# Mutations of an antibody Fv against SH3 domain-binding glutamic acid-rich-like protein 3

The target is SH3 domain-binding glutamic acid-rich-like protein 3 from Percomorphaceae: MQDGKLCPNLFTLSASSSLHTSRQDTAAFSVFFFTKTCFYLYWKITFKMAEKTVSVYMASVSGSLEMKKSQDRIFSVLSSKKIPFKAVDITQDSEYKDLMRKIAGNPTALPPQICNGDQYCGDFAAFENAVELNQLEQFLKL

The starting Fv, with heavy and light chains each numbered sequentially: VH: QVQLQESGPGLVKPSQTLSLTCSFSGFSLSDRPYAIGWIRQPSGKGLEWLAHIHRSGKTNYNPSLKSRLTISKDTSKNQVSLKITSVTAADTAVYFCARAEGLATGFESWGQGTLVTVSS VL: DIQMTQSTSSLSASVGDRVTITCRASQSVGYGVNWYQQKPGKAVKLLIYWASNLESGVPSRFSGSGSGTDYTLTISSLQQEDFATYFCQQSFGGVLTFGQGTKLEIK

Modelled complex:
Amino acid sequence: MQDGKLCPNLFTLSASSSLHTSRQDTAAFSVFFFTKTCFYLYWKITFKMAEKTVSVYMASVSGSLEMKKSQDRIFSVLSSKKIPFKAVDITQDSEYKDLMRKIAGNPTALPPQICNGDQYCGDFAAFENAVELNQLEQFLKL
Amino acid sequence: QVQLQESGPGLVKPSQTLSLTCSFSGFSLSDRPYAIGWIRQPSGKGLEWLAHIHRSGKTNYNPSLKSRLTISKDTSKNQVSLKITSVTAADTAVYFCARAEGLATGFESWGQGTLVTVSS
Amino acid sequence: DIQMTQSTSSLSASVGDRVTITCRASQSVGYGVNWYQQKPGKAVKLLIYWASNLESGVPSRFSGSGSGTDYTLTISSLQQEDFATYFCQQSFGGVLTFGQGTKLEIK
């Protein structure tokens, strides 16, 4: 998009265009009428759509052998298929456990849980089903 | 782009408190389950983890140094600070800050490091 | 504390060689081992995470393997830019420890 069509001053800040006039943008208009609001809206939309990181919420110090086996299986499959991921260890901070449960929409969820950014993908059973059906990339929302 | 930069005093006298600041850009601690850690390296030696702080404010310290270390964050300023009390010549090192997402997969982004010399 | 031991402090090899650097944990850390590269004047670089996964932007000649207590970093065909010091690191249980490092010198 040309830098002058919708947001004439956003080109230099790696921004794109958006419209002003929303109620949420009125306070942003008071000092820098059209360029600041366009930059904010474009940046927010672009930034959200660019997050494609697979995360596996896991417990490194686990008293459950089944949990350990499920986690190891997930990591082994992701590694063999060369799918990048982050392992988020819920034993390191209880906020990570709360975040896992919030994303999963399940206040009693246990690791492992798989997500892509803020989007929930599923638990171990759903992961295994996706692998068996050759739908792993769809399951991971890649 | 993600960047981390350490700043510190360069030279500190023995028994004083060493204060370091990690300033970072290209992300906020609230964006993802990030932690910021401090790692040091004495000349000609290996890497030693000192502490890290999670986005929630929860901290972890190297047990051998715990009584001398304080890590803190200011999320709105994109800064994490480390203090080391009662320094000696053994604290002379290059100090790095680094970012980890969820910790278990390591520190994916590091600063260039800052040298701190403890000398009378 | 879990100690990480890199028994070889330095290695010499030629461009094109296959190089293996080893690391041993004092107790099992499963797959929870990461590998880093350090060059003088450069930021430390994550190469391998969770024993065997290549970090984005790292050349495919680098690979990692191992589980339990024994871990390896392999460079399949050594390049001039690979001379550096390599560290393993465990991130298990909230206390992080690094190996002593292995300096790779290119003949």

Every structure and outcome below comes from computational prediction, and none has been measured in a laboratory.

(1) For this binder, heavy Ala35→Met is predicted to hinder binding severely. The alanine, in CDR-H1, only grazes target Tyr96, and with methionine the Fv can no longer be placed reliably on the target. The longer side chain may simply lack room. The starting design remains the reference, the best design so far, from which each candidate is made.

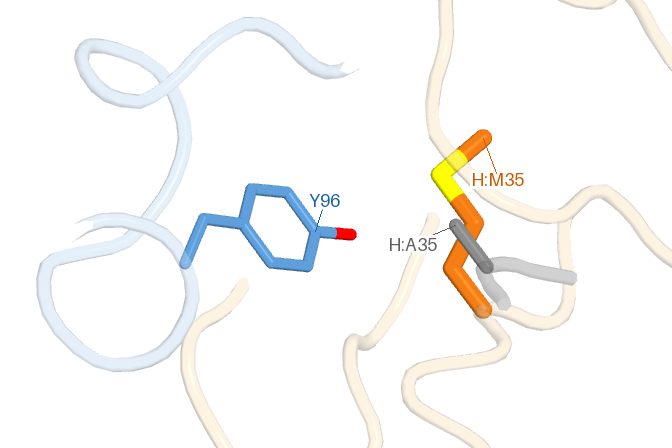
Heavy Ala35→Met beside target Tyr96, with the old side chain in gray, the new one in orange and the target in blue. These views use one predicted model apiece and draw its polar contacts as dashes; the discussion ignores those that don't recur across predictions.

(2) With heavy Ala104→Phe and light Tyr49→Phe, affinity is expected to fall sharply. In the reference, heavy Ala104 of CDR-H3 rests against target Ala87, and light Tyr49, a framework residue, hydrogen-bonds to the backbone of target Phe85. The candidate yields no dependable complex. Crowding against the target strand or loss of the tyrosine hydroxyl could be responsible, but the two cannot be separated.

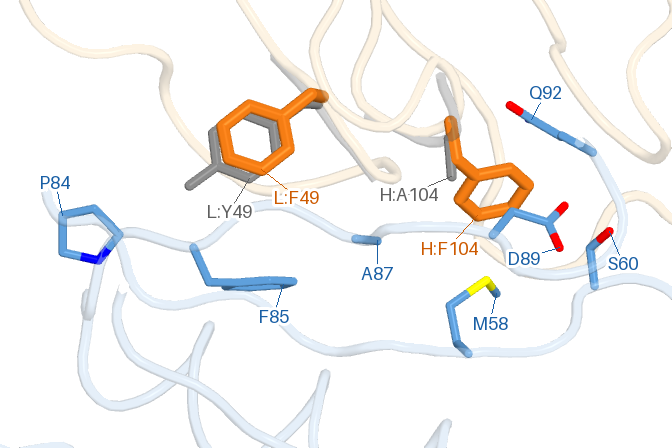
Heavy Ala104→Phe and light Tyr49→Phe, with target residues including Met58, Phe85 and Ala87.

(3) Here heavy Pro33→Trp and heavy Ser56→His are examined, and predicted binding is greatly diminished. Heavy Pro33 lies against target Tyr96 and hydrogen-bonds to it through its backbone, while heavy Ser56 of CDR-H2 hydrogen-bonds to target Asp93 and touches Glu95. The candidate's binding mode is uncertain. Either of the bulkier rings may fit poorly where a compact residue approaches the target closely.

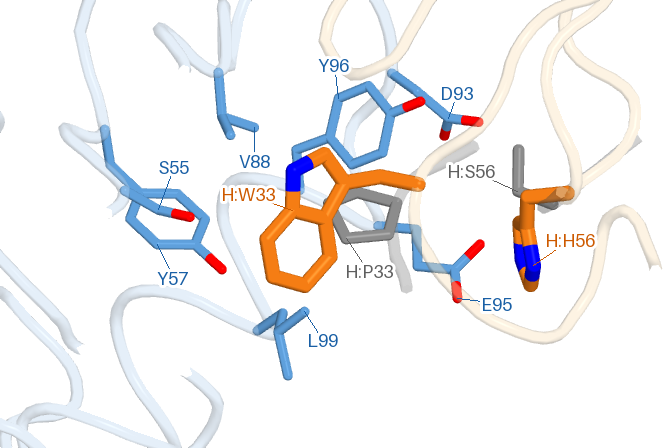
Heavy Pro33→Trp and Ser56→His near target Asp93, Glu95 and Tyr96.

(4) For heavy Glu108→Arg with light Tyr49→Asn, the computed call is binding much weaker than the reference. Heavy Glu108 forms a salt bridge with target Lys86, which arginine would be expected to repel. Asparagine is probably too short to reach the backbone of target Phe85 as the tyrosine does. Without a trustworthy structure of the candidate, both explanations remain inferences.

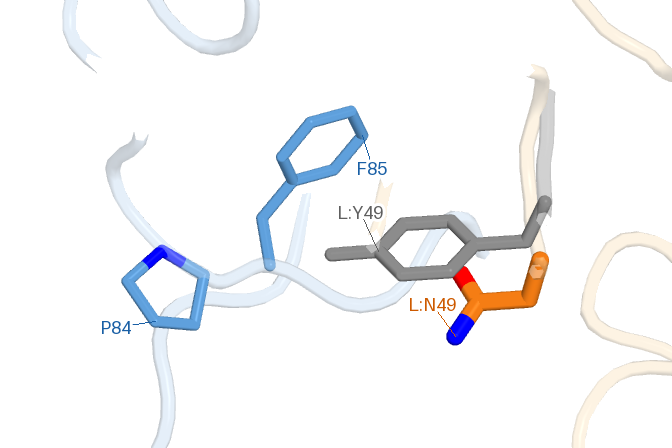
Light Tyr49→Asn beside target Pro84 and Phe85.

(5) For this binder, light Gly94→Ser is predicted to help binding. This CDR-L3 position makes only glancing contact with target Gln92 before and after, and heavy Thr105 loses its packing on target Ala87, so the contacts do not explain the gain. Serine, being less flexible than glycine, may steady the loop. The candidate becomes the reference.

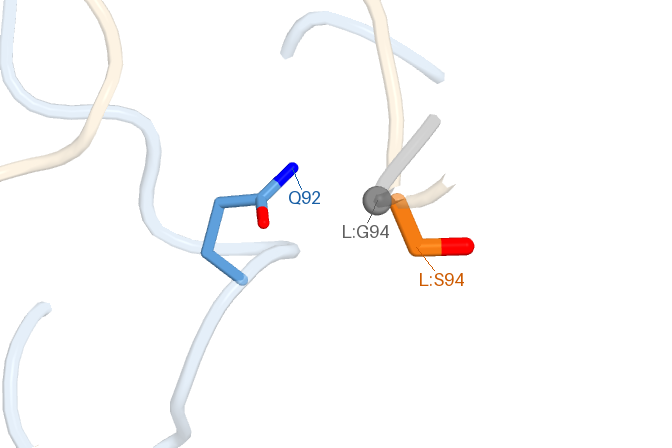
Light Gly94→Ser beside target Gln92.

(6) In the event of heavy Leu103→Asn, affinity is expected to decrease. The CDR-H3 leucine only brushes target Gln92 in the current reference. Asparagine packs against it more fully, but the backbone hydrogen bond from heavy Pro33 to target Tyr96 disappears. A polar amide here may shift the neighbouring loops at a cost that outweighs the closer local contact. Leucine is kept.

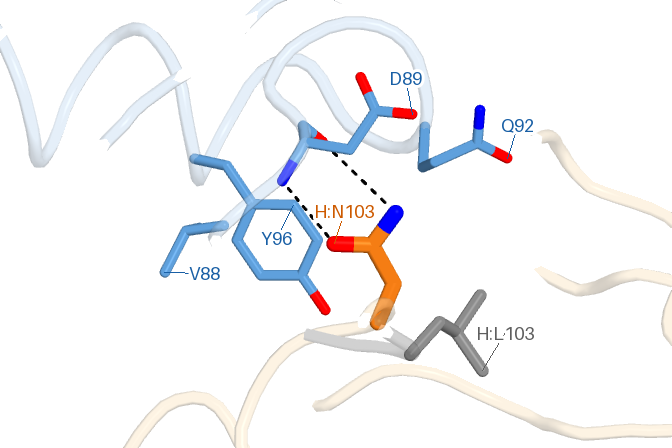
Heavy Leu103→Asn among target Val88, Asp89, Gln92 and Tyr96.

(7) Here heavy Ala104→Gly and light Phe92→Trp are examined, and predicted binding is enhanced. Where alanine packs on target Ala87, glycine forms a backbone-to-backbone hydrogen bond with it, perhaps because losing the methyl lets CDR-H3 approach the strand. In CDR-L3, the larger indole keeps the contact with target Ser60 and also reaches Met58. Heavy Gly102 regains its starting backbone bond to target Asp89, and heavy Ser56 its packing on target Glu95. Both mutations pass into the reference.

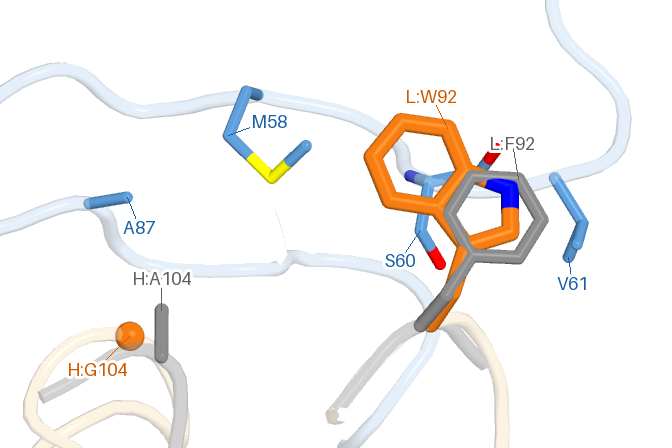
Light Phe92→Trp and heavy Ala104→Gly with target Met58, Ser60, Val61 and Ala87.

(8) For heavy Ser56→Leu with light Tyr49→Phe, the prediction is a large loss of binding relative to the reference. Leucine cannot reproduce the serine's hydrogen bond to target Asp93, and it would bring a hydrophobic group next to target Glu95. Light Tyr49 by now scarcely meets target Phe85, which casts some suspicion on the leucine, but no credible complex emerges and neither mutation is tested alone.

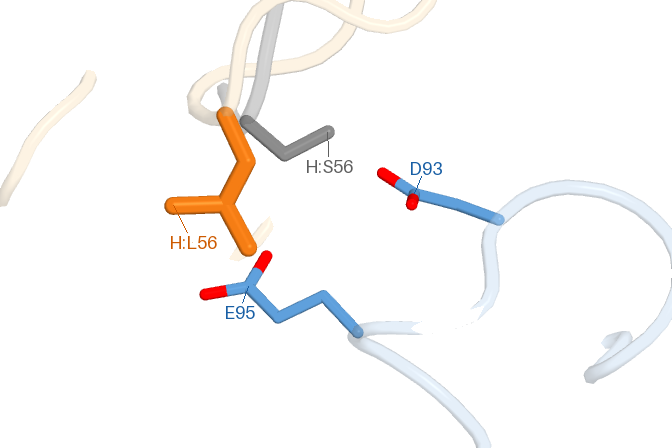
Heavy Ser56→Leu near target Asp93 and Glu95, with the candidate laid onto the earlier design's pose.

(9) For this binder, heavy Thr105→Asp is predicted to hinder binding greatly. The CDR-H3 threonine packs against target Lys86, and with aspartate the Fv finds no well-defined position. An acid beside a lysine might seem attractive, but heavy Glu101 already forms a salt bridge with that lysine. A further carboxylate may be costly to bury and may repel the glutamate.

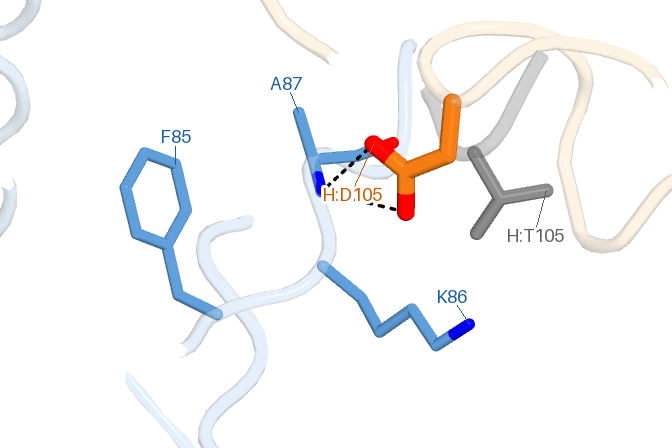
Heavy Thr105→Asp beside target Phe85, Lys86 and Ala87.

(10) With light Trp92→Phe, affinity is expected to decline. Phenylalanine touches target Ser60 and Val61, whereas tryptophan covers Ser60 and Met58. Because heavy Gly104 stays in place, this reversal isolates the tryptophan and shows that it contributes in its own right, plausibly through packing of the broad indole on the methionine. The reference keeps tryptophan.

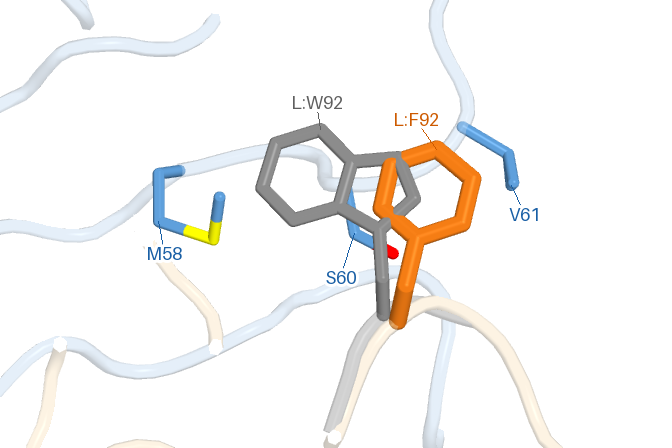
Light Trp92→Phe with target Met58, Ser60 and Val61.

(11) Here light Asn53→Phe is examined, and modelled binding is strongly diminished. The CDR-L2 asparagine packs on target Phe85 and hydrogen-bonds to its backbone. Phenylalanine touches target Leu78, Ser79 and Phe85 but cannot make that bond. Elsewhere, heavy Arg32 gains contacts with target Thr53 and Ser55, and heavy Pro33 with target Val88. However, heavy Glu101 loses its salt bridge to target Lys86, and light Tyr31 leaves target Asp72 and Phe75. Such distant changes suggest that the ring displaces the whole Fv.

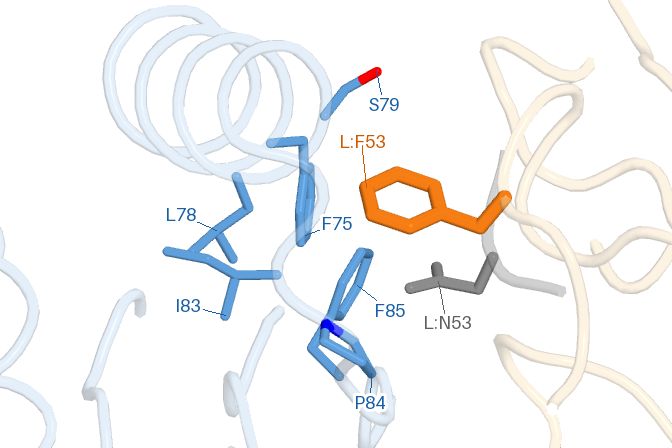
Light Asn53→Phe among target residues including Leu78, Ser79 and Phe85.

(12) For light Asn53→Tyr, the computed call is binding far weaker than the reference. Tyrosine packs on target Ser79 and Phe85, and hydrogen-bonds to the backbone of Ser79 instead of Phe85. Heavy Pro33 and Thr105 gain packing on target Val88 and Ala87, respectively. Yet the heavy Glu101 salt bridge again breaks, light Tyr31 leaves target Asp72, and light Gly93 loses its backbone bond to target Ser60. Both aromatic replacements thus point to excess bulk, which a hydroxyl does not offset.

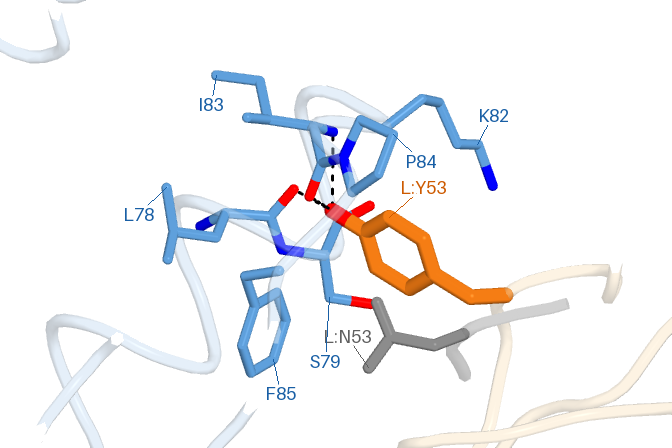
Light Asn53→Tyr among target residues including Ser79, Lys82 and Phe85.

(13) For this binder, heavy Gly104→Trp together with light Tyr31→Thr is predicted to hinder binding severely. The glycine bonds to the backbone of target Ala87, and the CDR-L1 tyrosine lies across Asp72, Phe75 and Ser76 of a target helix. No reliable arrangement is found for the candidate. Tryptophan could obstruct the backbone pairing and threonine would cover less of the helix, so either may contribute.

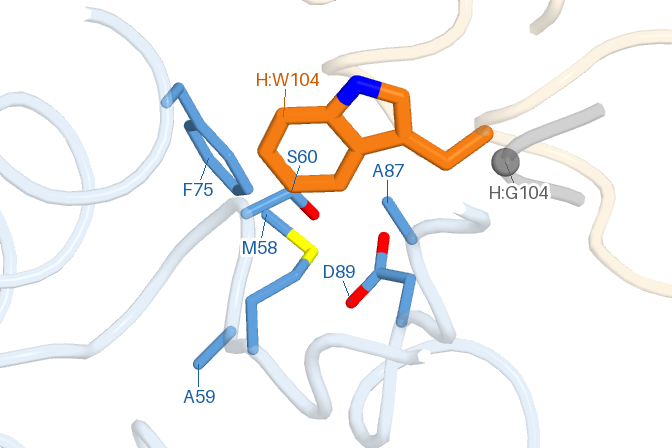
Heavy Gly104→Trp near target Met58, Ala87 and Asp89, with the candidate laid onto the earlier design's pose.

(14) In the event of heavy Leu103→Ile and light Gly30→Ser, affinity is expected to increase. Isoleucine packs on target Gln92, as leucine does in the reference. Light Gly30 has no persistent contact, whereas serine hydrogen-bonds to target Asp72. Heavy His52 also gains a hydrogen bond to target Gln92. The added polar contacts offer a plausible explanation, although the gain belongs to the pair of mutations. Both are carried into the reference.

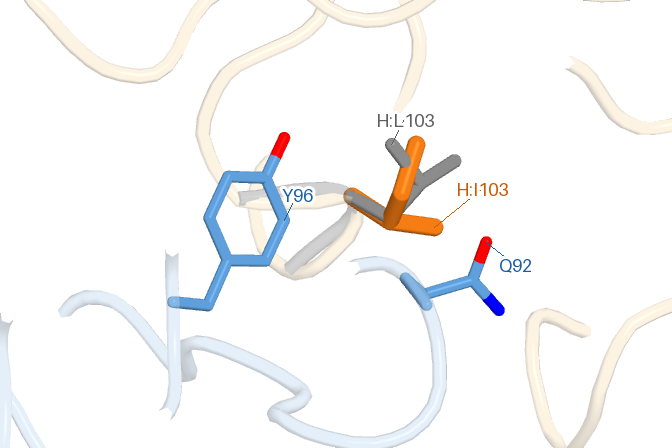
Heavy Leu103→Ile beside target Gln92 and Tyr96.

(15) Here heavy Ile103→Leu and light Trp92→Arg are examined, and predicted binding is diminished. Leucine preserves the packing on target Gln92. Arginine still lies against target Met58 and Ser60 but lacks the tryptophan's hydrogen bond to the Ser60 backbone, and neighbouring light Gly93 loses its backbone bonds to target Ser60 and Gln92. A flexible side chain may support CDR-L3 less well than an indole, though a cost from the heavy-chain mutation cannot be excluded.

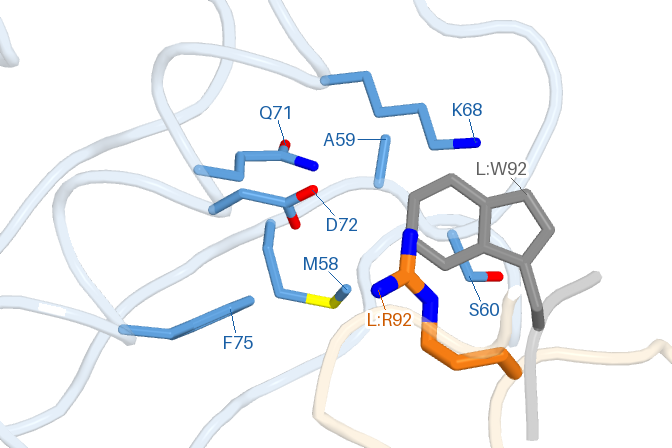
Light Trp92→Arg among target residues including Met58, Ser60 and Asp72.

(16) For light Tyr31→Phe, predicted binding is essentially unchanged relative to the reference. Both rings pack on target Phe75 and Ser76, and phenylalanine also touches Asp72. The aromatic ring therefore appears to matter more than the hydroxyl on this helix. The reference retains tyrosine.

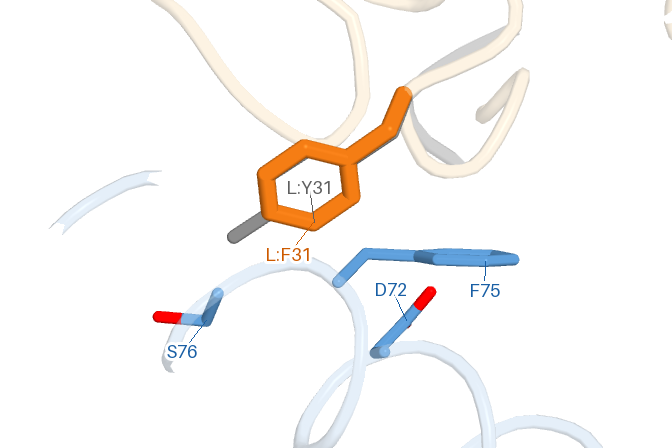
Light Tyr31→Phe with target Asp72, Phe75 and Ser76.

The best design of the series is candidate 14, which is predicted to bind far better than the start and has a confidently modelled interface. It carries heavy Leu103→Ile and Ala104→Gly, with light Gly30→Ser, Phe92→Trp and Gly94→Ser.

Its sequence is: VH: QVQLQESGPGLVKPSQTLSLTCSFSGFSLSDRPYAIGWIRQPSGKGLEWLAHIHRSGKTNYNPSLKSRLTISKDTSKNQVSLKITSVTAADTAVYFCARAEGIGTGFESWGQGTLVTVSS VL: DIQMTQSTSSLSASVGDRVTITCRASQSVSYGVNWYQQKPGKAVKLLIYWASNLESGVPSRFSGSGSGTDYTLTISSLQQEDFATYFCQQSWGSVLTFGQGTKLEIK

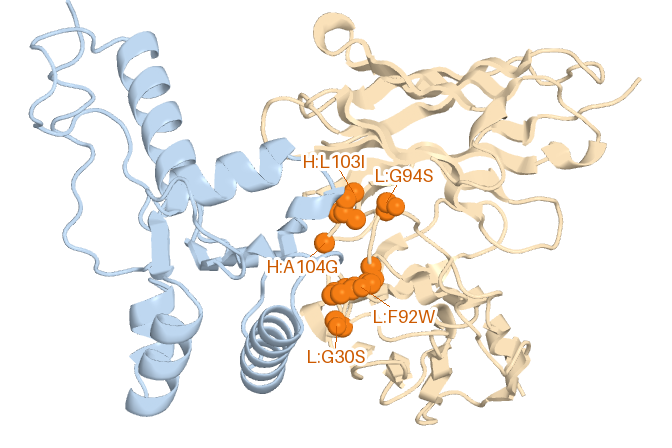
The whole final complex, with the target in pale blue, the binder in pale orange and the side chains that differ from the start as orange spheres.

Against this target, the predictions favor a CDR-H3 that pairs closely with the exposed strand, with heavy Gly102 and Gly104 bonding backbone to backbone with target Asp89 and Ala87. Around them, they favor an aliphatic residue at heavy 103 against target Gln92, and heavy Glu101 with a neutral Thr105 at target Lys86. The target surface from Gln92 to Tyr96 is met by compact heavy Pro33 and Ser56, hydrogen bonds from heavy His52 and His54, and a salt bridge from heavy Arg55 to target Glu95.

On the light chain, the predictions favor aromatic packing flanked by small polar residues. Light Trp92 covers target Met58 and Ser60, light Trp50 lies against target Met58, Phe75, Phe85 and Ala87, and either tyrosine or phenylalanine serves at light 31. The best design also has light Ser30 bonding to target Asp72, light Asn53 bonding to the backbone of target Phe85, and serine at light 94.

Single mutations argue against methionine at heavy 35, asparagine at heavy 103, aspartate at heavy 105 and aromatic rings at light 53. Bulk at heavy 33, 56 or 104, charge reversal at heavy 108, threonine at light 31, arginine at light 92 and replacement of light Tyr49 are also disfavored, but only on the evidence of paired mutations. Throughout, extra local packing is a poor trade in the predictions when it costs hydrogen bonds or a salt bridge elsewhere.